The target is the flagellar FliJ protein.

Target sequence: MWEACHQHHGKNYQQFLKTLELTIEQHKQQLRHWQAQLDLATEHWREKQQRLNAFETLEQRAEDSRKRQLDRIEQKQMDEYAQRSTLRRTT

Starting minibinder sequence: MSEILKILEGSSDQNKPFRKIFKQIIKAGDLPKSTKKALEKAVDKYFDNQDKMVKDLMKEFKQ

Predicted starting complex, target first:
């Protein structure tokens, strides 16, 4: 680049390039910061989702266990009624 | 999920000043008019693509 030709034009162009380069670097830094924030938030969201899935599984197992327990109680009551009815007939 | 959406919205808000700043630098540059127009169009295309990416990501996390 010949520096003697239109020194004012060359200075303005160099200043334009310098300002643009600095602004590009600032924008790149903002993108890096944004990406880091997003990565951390995404990992936090994944951990929360894994906890919710685990709780839903435990709630389903507890509900199934309670239903089996209630069914056992009802069956025992029906067996007692049937046994009482048999004893009355043999009297 | 609200934390991720806030980060994506904040990214979009911070892109608006940079679009304006890049265009101002180009307008102030000692460049031919046709060169300024082409660079401003490229800046707009770049930031439009960024806005679309953010919008698509927000859509994924809202589901």
């Amino acid at each position: 680049m010949w520096e003697a030709c239109h020194q004012h034009h060359g200075k303005n162009y160099q200043q334009f390039l310098k300002t643009l380069e600095l602004t590009i670097e600032q924008h790149k830094q903002q993108l890096r910061h944004w990406q880091a924030q997003l990565d951390l938030a995404t990992e936090h969201w994944r951990e929360k989702q894994q906890r919710l899935n685990a709780f839903e599984t435990l709630e389903q197992r507890a509900e199934d266990s309670r239903k089996r327990q209630l069914d056992r109680i009802e069956q025992k009551q029906m067996d007692e009624y049937a046994q009482r009815s048999t004893l009355r007939r043999t009297t | 999920m609200s934390e991720i959406l806030k980060i994506l919205e904040g990214s979009s808000d911070q892109n608006k000043p940079f679009r304006k700043i890049f265009k101002q630098i180009i307008k102030a540059g000692d460049l031919p008019k046709s060169t300024k127009k082409a660079l401003e169009k490229a800046v707009d295309k770049y930031f439009d693509n960024q806005d679309k990416m953010v919008k698509d990501l927000m859509k994924e996390f809202k589901q």

All structures and binding outcomes here come from prediction, and none has been measured.

## Step 1: I7→L, F22→L, D30→L

Predicted binding to the target, given binder substitutions I7→L, F22→L and D30→L, drops sharply. In the starting design, I7 rests on target Q37, F22 covers target L20, T23, I24 and H27, and loop residue D30 hydrogen-bonds to target H9. The variant cannot be placed reliably, and the loss cannot be assigned to any one change. The starting design remains the incumbent.

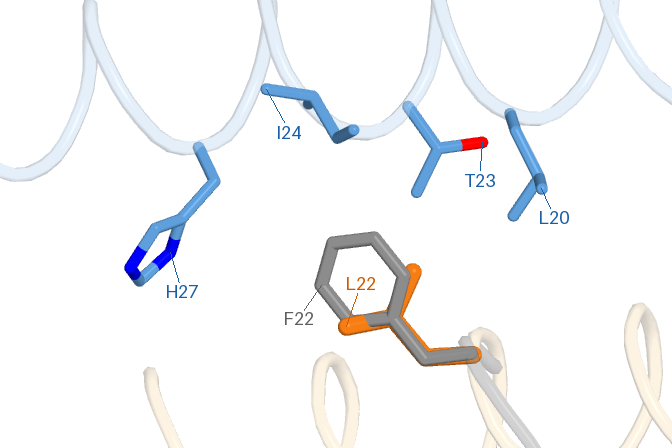
Binder F22→L beside target L20, T23, I24 and H27, with the old side chain gray, the new one orange and target residues blue. In every panel, a dashed line is a polar contact in that particular model; a bond that most other predictions lack is treated as absent in the text.

## Step 2: S11→Q

Variant S11→Q is predicted to be affinity-enhancing. In the binder's first helix, serine touches target W34 and hydrogen-bonds to it. Glutamine still lies against that ring but bonds to target Q30, while the backbone of binder I7 picks up a bond to W34. The longer side chain plausibly helps by reaching another polar partner without giving up the ring. This variant becomes the incumbent.

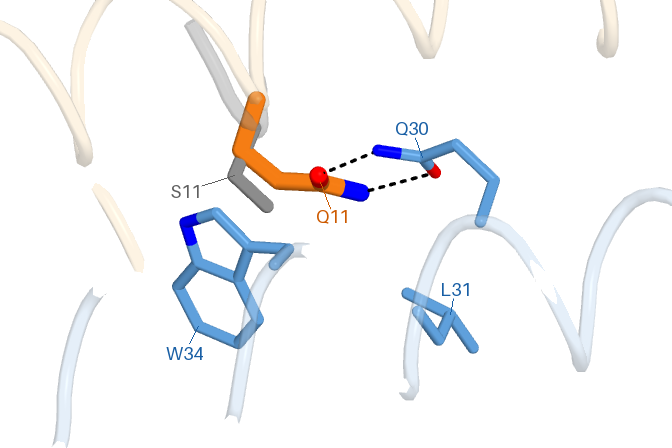
Binder S11→Q with target Q30, L31 and W34.

## Step 3: Q14→L, F47→L

The Q14→L and F47→L substitutions together reduce predicted affinity. Binder L14 keeps the contact with target Q30, but L47, in the second helix, only grazes target H27, where phenylalanine sat against it. Binder Q11 loses its bond to Q30, and binder F22 and I25 lose target H27 and L20, respectively. A new bond from binder N15 to H27 apparently does not offset the looser packing.

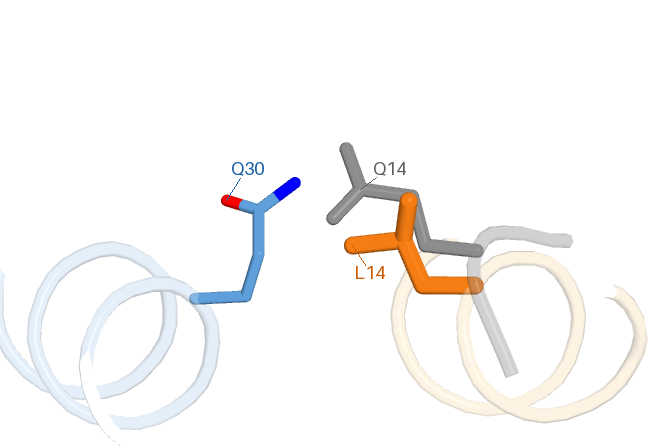
Binder Q14→L with target Q30.

## Step 4: I4→V, Q14→S

Against the target, the form with I4→V and Q14→S is predicted to perform better than the incumbent. Early in the first helix, V4 keeps target A41 but no longer reaches target W45. S14 stays against target Q30 and adds packing and a hydrogen bond to target W34. Binder I7 trades its backbone bond to W34 for packing, and binder Q11 loses its bond to Q30. A closer fit around W34 may explain the gain, though neither change is isolated. Both are carried forward.

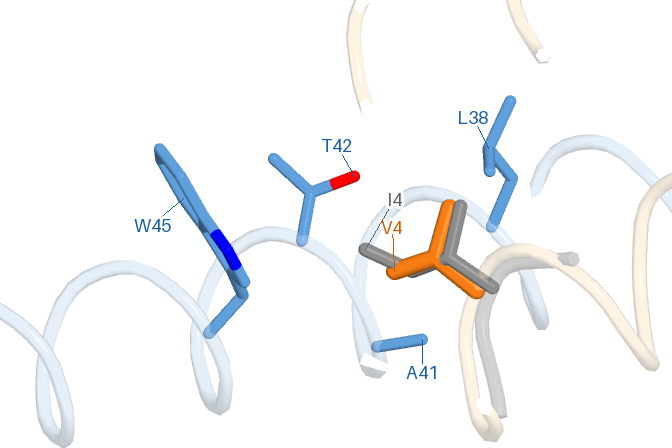
Binder I4→V with target L38, A41, T42 and W45.

## Step 5: Q11→Y, S14→Y

With Q11→Y and S14→Y, modelled binding drops. Binder Y11 lies on target W34 as glutamine did, while Y14 keeps target Q30 but loses serine's packing and hydrogen bond to W34. Binder I7 regains its backbone bond to that tryptophan and binder L8 now touches it, seemingly too little to compensate. Tyrosine may be too bulky to take serine's place.

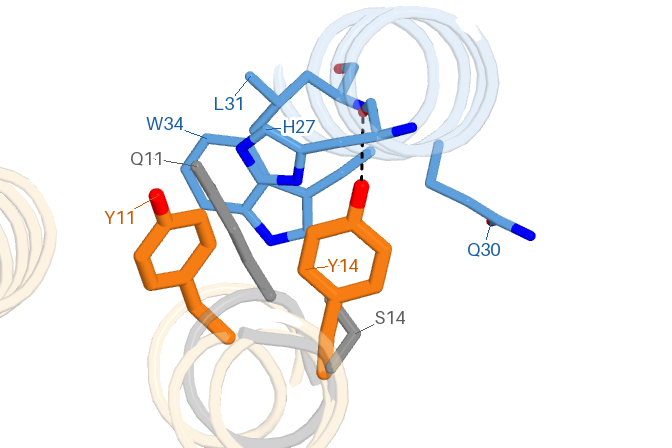
Binder S14→Y and Q11→Y with target H27, Q30, L31 and W34.

## Step 6: N15→T, G29→W, F61→E

The variant with N15→T, G29→W and F61→E is computed to be strongly affinity-lowering. In the incumbent, N15 and loop residue G29 only brush target H27 and F16, respectively, while F61, late in the second helix, rests on target W45. No dependable complex emerges. Putting a charge in place of an aromatic contact could be costly, as could losing a flexible glycine.

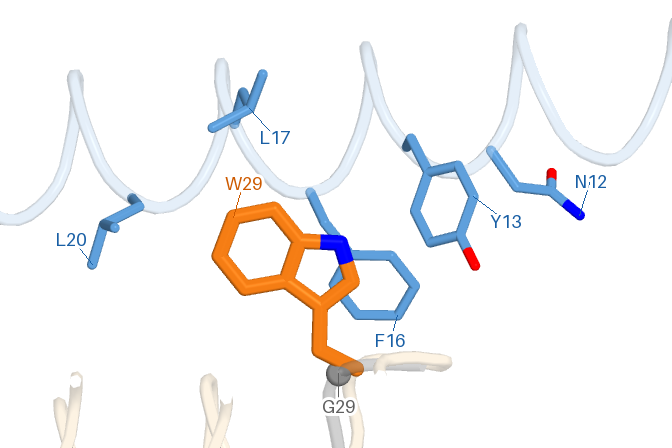
Binder G29→W with target N12, Y13, F16, L17 and L20.

## Step 7: M1→S, I25→V

The M1→S and I25→V pair is about neutral with respect to predicted affinity. At the binder's N-terminus, serine retains little of methionine's contact with target W45. In the first helix, V25 keeps target F16 and T19 and exchanges target T23 for L20, so that patch still has a branched, nonpolar partner. Neither substitution is kept.

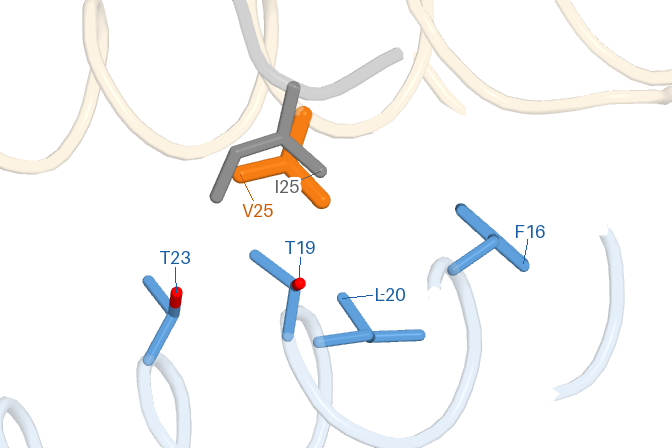
Binder I25→V with target F16, T19, L20 and T23.

## Step 8: M1→Y, F47→H

The form with M1→Y and F47→H performs far worse than the incumbent in prediction. Binder M1 had lain against target W45, and binder F47 against target H27. The variant's placement is uncertain, leaving its contacts unknown. The more polar histidine may be a poor stand-in for phenylalanine, but the terminal tyrosine could also contribute.

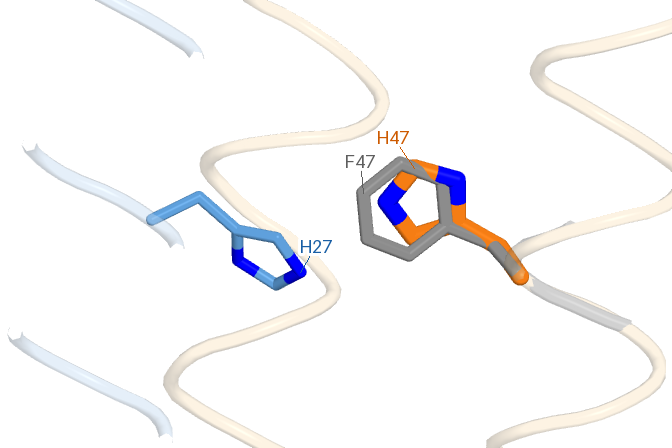
Binder F47→H, overlaid on the incumbent's pose, with target H27.

## Step 9: F22→Y, F61→L

Given F22→Y and F61→L, expected binding falls steeply. Binder Y22 preserves the packing on target L20, T23, I24 and H27 and adds a hydrogen bond to H27, as does binder N15. Meanwhile binder Y46 loses its own bond to that histidine, and L61 fails to hold target W45. Either loss could matter, and new hydrogen bonds evidently do not guarantee a better design.

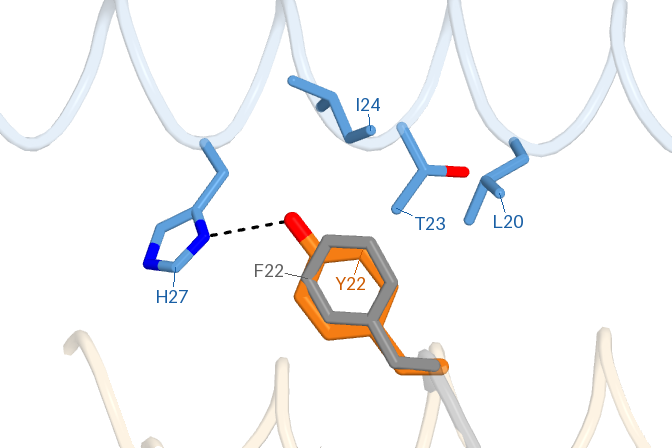
Binder F22→Y with target L20, T23, I24 and H27.

## Step 10: M1→A

Variant M1→A is predicted to be affinity-lowering. Methionine's long side chain reaches target W45, whereas alanine hardly does. Yet serine gave up the same contact in step 7, alongside I25→V, with no clear penalty, so the lost packing does not fully explain this result.

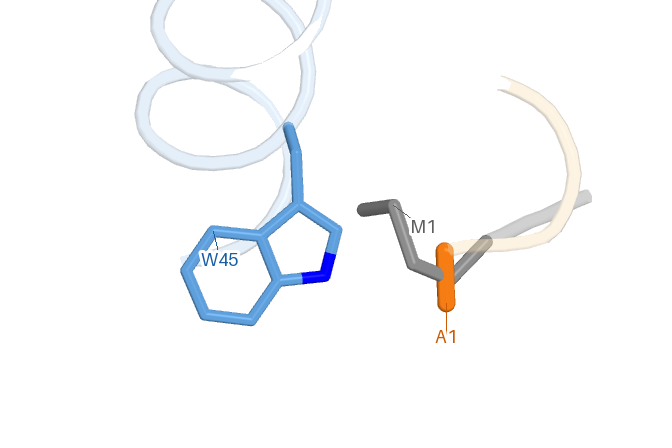
Binder M1→A with target W45.

## Step 11: F18→L

The F18→L substitution greatly reduces computed affinity. From the binder's first helix, F18 spans target T23, Q26, H27 and Q30, at the middle of the site. With leucine as the only change, no reliable bound arrangement is found. Leucine is also hydrophobic, which suggests that this stretch of target helix needs the breadth and flat face of an aromatic ring.

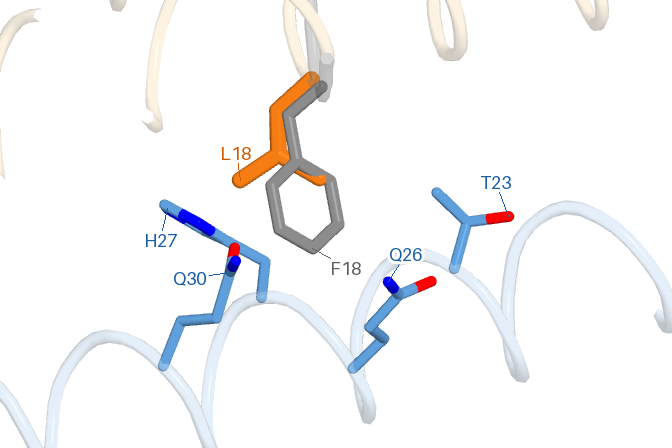
Binder F18→L with target T23, Q26, H27 and Q30.

## Step 12: I7→H, F18→G, F22→N

Against the target, the form with I7→H, F18→G and F22→N is modelled as far worse than the incumbent. Binder I7 had touched target W34, Q37 and L38, while the phenylalanines covered the target face from L20 to Q30. The variant has no trustworthy placement, probably because so much nonpolar surface disappears at once.

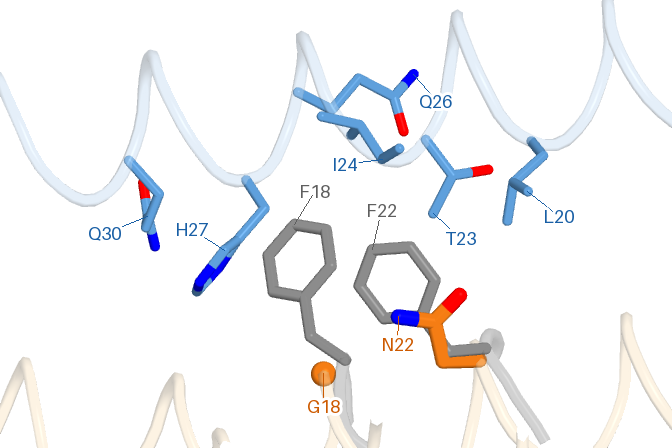
Binder F22→N and F18→G, overlaid on the incumbent's pose, with target L20, T23, I24, Q26, H27 and Q30.

## Step 13: I7→Y, L8→V, F61→S

With I7→Y, L8→V and F61→S, predicted binding drops heavily. In the incumbent, I7 and L8 meet at target L38, and F61 lies on target W45. The new contacts cannot be read with confidence. A larger residue beside a smaller one may spoil the fit around L38, and serine offers W45 little surface, but these effects are not separated.

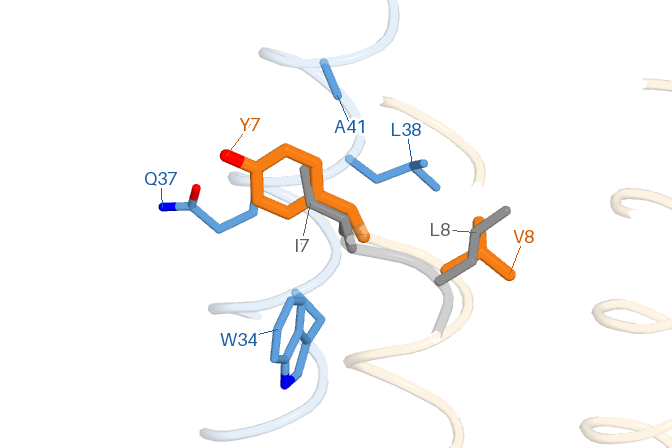
Binder I7→Y and L8→V with target W34, Q37, L38 and A41.

## Step 14: M1→R, F18→N

The variant with M1→R and F18→N is predicted to be severely affinity-lowering. Arginine puts a charge where methionine touched target W45, and asparagine removes the ring that covered target T23, Q26, H27 and Q30. No convincing complex results. In light of step 11, losing the ring may be enough to account for this.

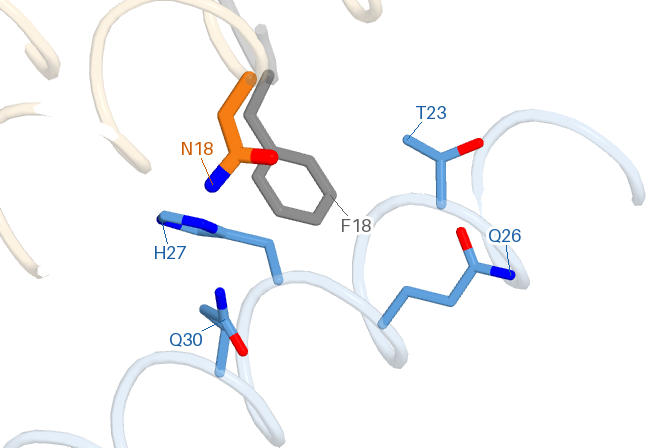
Binder F18→N, overlaid on the incumbent's pose, with target T23, Q26, H27 and Q30.

## Step 15: I25→V

The I25→V substitution alone is about neutral for modelled affinity. Valine again holds target F16 and T19 and swaps target T23 for L20. Binder N15 gains a hydrogen bond to target Q30, and binder D30 a contact with target N12, without evident net benefit. Either branched side chain seems to suit this patch, and the incumbent keeps I25.

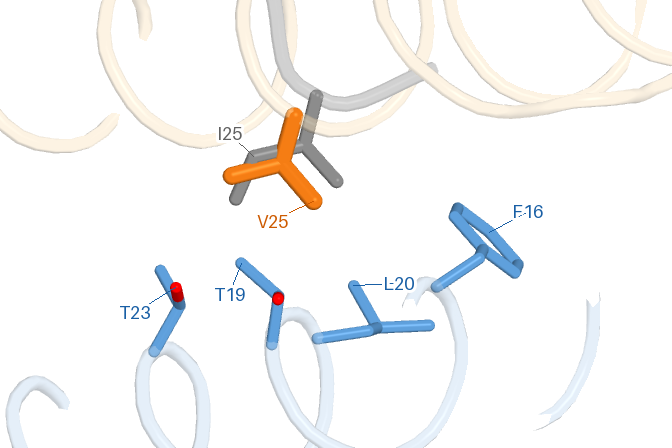
Binder I25→V with target F16, T19, L20 and T23.

## Step 16: V4→Y, I25→N

The form with V4→Y and I25→N is expected to perform much worse than the incumbent. Binder V4 had sat on target A41, and binder I25 on target F16, T19 and T23. The variant's position is unresolved. Asparagine is near isoleucine in size but polar, so it may suit F16 poorly, while tyrosine may crowd A41.

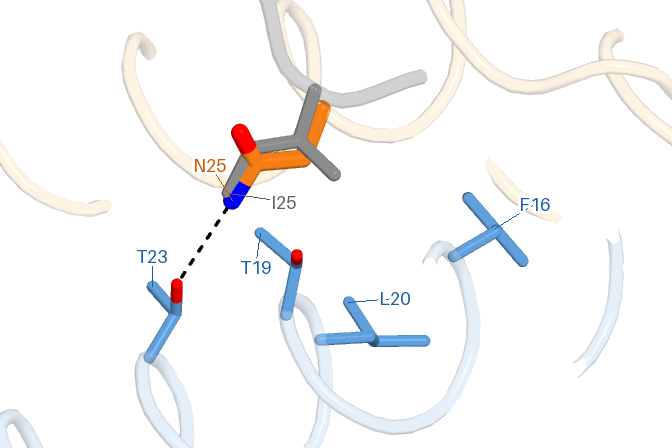
Binder I25→N with target F16, T19, L20 and T23.

## Step 17: L39→I, F61→N

Computed binding, given L39→I and F61→N, drops. Both lie in the binder's second helix, where L39 only skimmed target F16 and F61 lay against target W45. Neither replacement makes a lasting target contact. Losing the aromatic pairing is the likelier cause, though isoleucine could also disturb the binder's own helix.

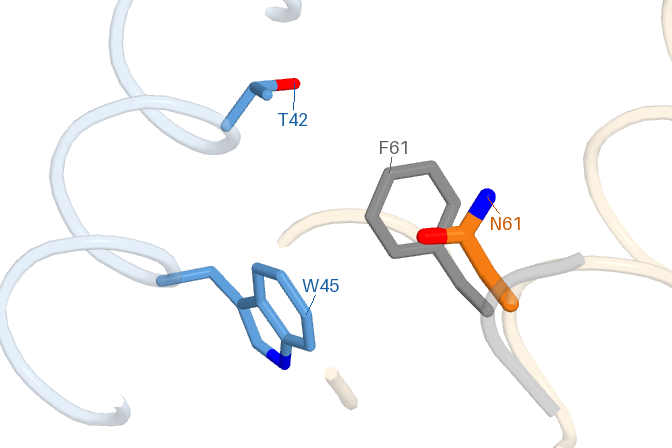
Binder F61→N with target T42 and W45.

## Step 18: F22→L, Y46→L

The variant with F22→L and Y46→L is modelled as strongly affinity-lowering. These binder residues converge on target H27 from different helices, with Y46 supplying a hydrogen bond and F22 also covering target L20, T23 and I24. Leucine's side chain can neither make that bond nor match a ring's area, which may be why the variant finds no clear seat.

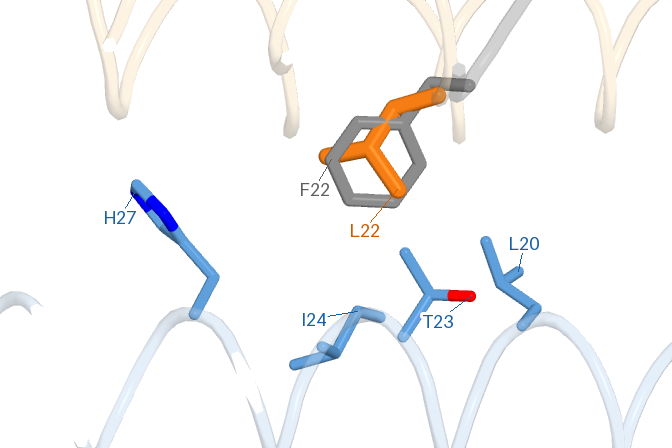
Binder F22→L with target L20, T23, I24 and H27.

## Step 19: Q11→I, F18→W, M53→R

Together, the Q11→I, F18→W and M53→R substitutions enhance predicted affinity. Binder W18 keeps the packing on target T23, Q26, H27 and Q30 and adds a hydrogen bond to Q30, which binder S14 no longer lies against. I11 gives target W34 a wholly nonpolar side chain to rest on. Binder position 53 has no stable target contact before or after. The larger ring with its donor NH is a plausible source of the gain, but no change is isolated. All three are carried forward.

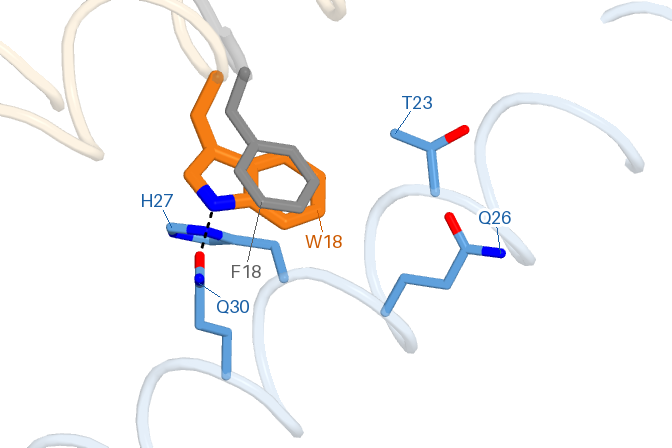
Binder F18→W with target T23, Q26, H27 and Q30.

## The resulting design

The step 19 variant is the best overall, differing from the start by I4→V, S11→I, Q14→S, F18→W and M53→R. It is predicted to bind far better than the starting design, with moderate confidence in the modelled interface.

Final sequence: MSEVLKILEGISDSNKPWRKIFKQIIKAGDLPKSTKKALEKAVDKYFDNQDKRVKDLMKEFKQ

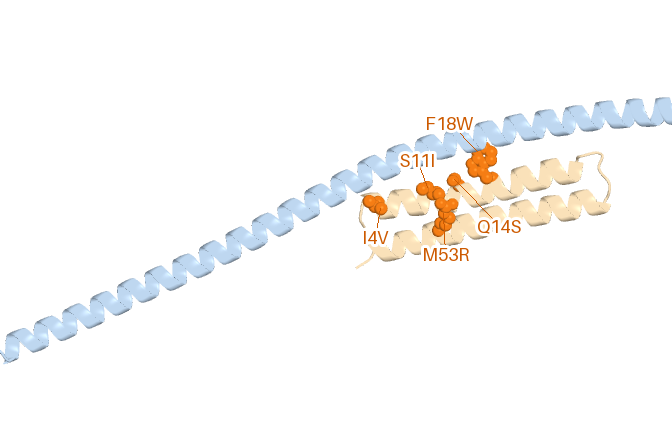
The final complex, with the target pale blue, the binder pale orange and side chains that differ from the start as orange spheres.

## What FliJ wants from a binder

The predictions favor a largely nonpolar stripe along the binder's first helix, centred on aromatic rings around target T23 and H27. The clearest case is binder position 18, where phenylalanine serves, tryptophan appears in the best design, and leucine alone brings a large loss. They also favor binder F22, with Y46 and F47 meeting H27 from the second helix, although these were only changed in combination.

Around target W34 and L38, the favored design has aliphatic residues at binder positions 7, 8 and 11 and a small hydrogen-bonding serine at 14. Further along, binder V4 sits on target A41, binder E3 bonds to target H44, and binder F61 rests on target W45. At the other end, isoleucine or valine at binder position 25 suits target F16, while binder L31 covers target Y13 and F16.

The predictions argue against non-aromatic residues at binder position 18, and against alanine at position 1. With less certainty, because the substitutions came in groups, they disfavor replacing binder F22, Y46, F47 or F61, making position 25 polar, or placing tyrosine at 4, 7 or 14. Added hydrogen bonds appear in both better and worse designs, and look most useful when the surrounding aromatic packing is preserved.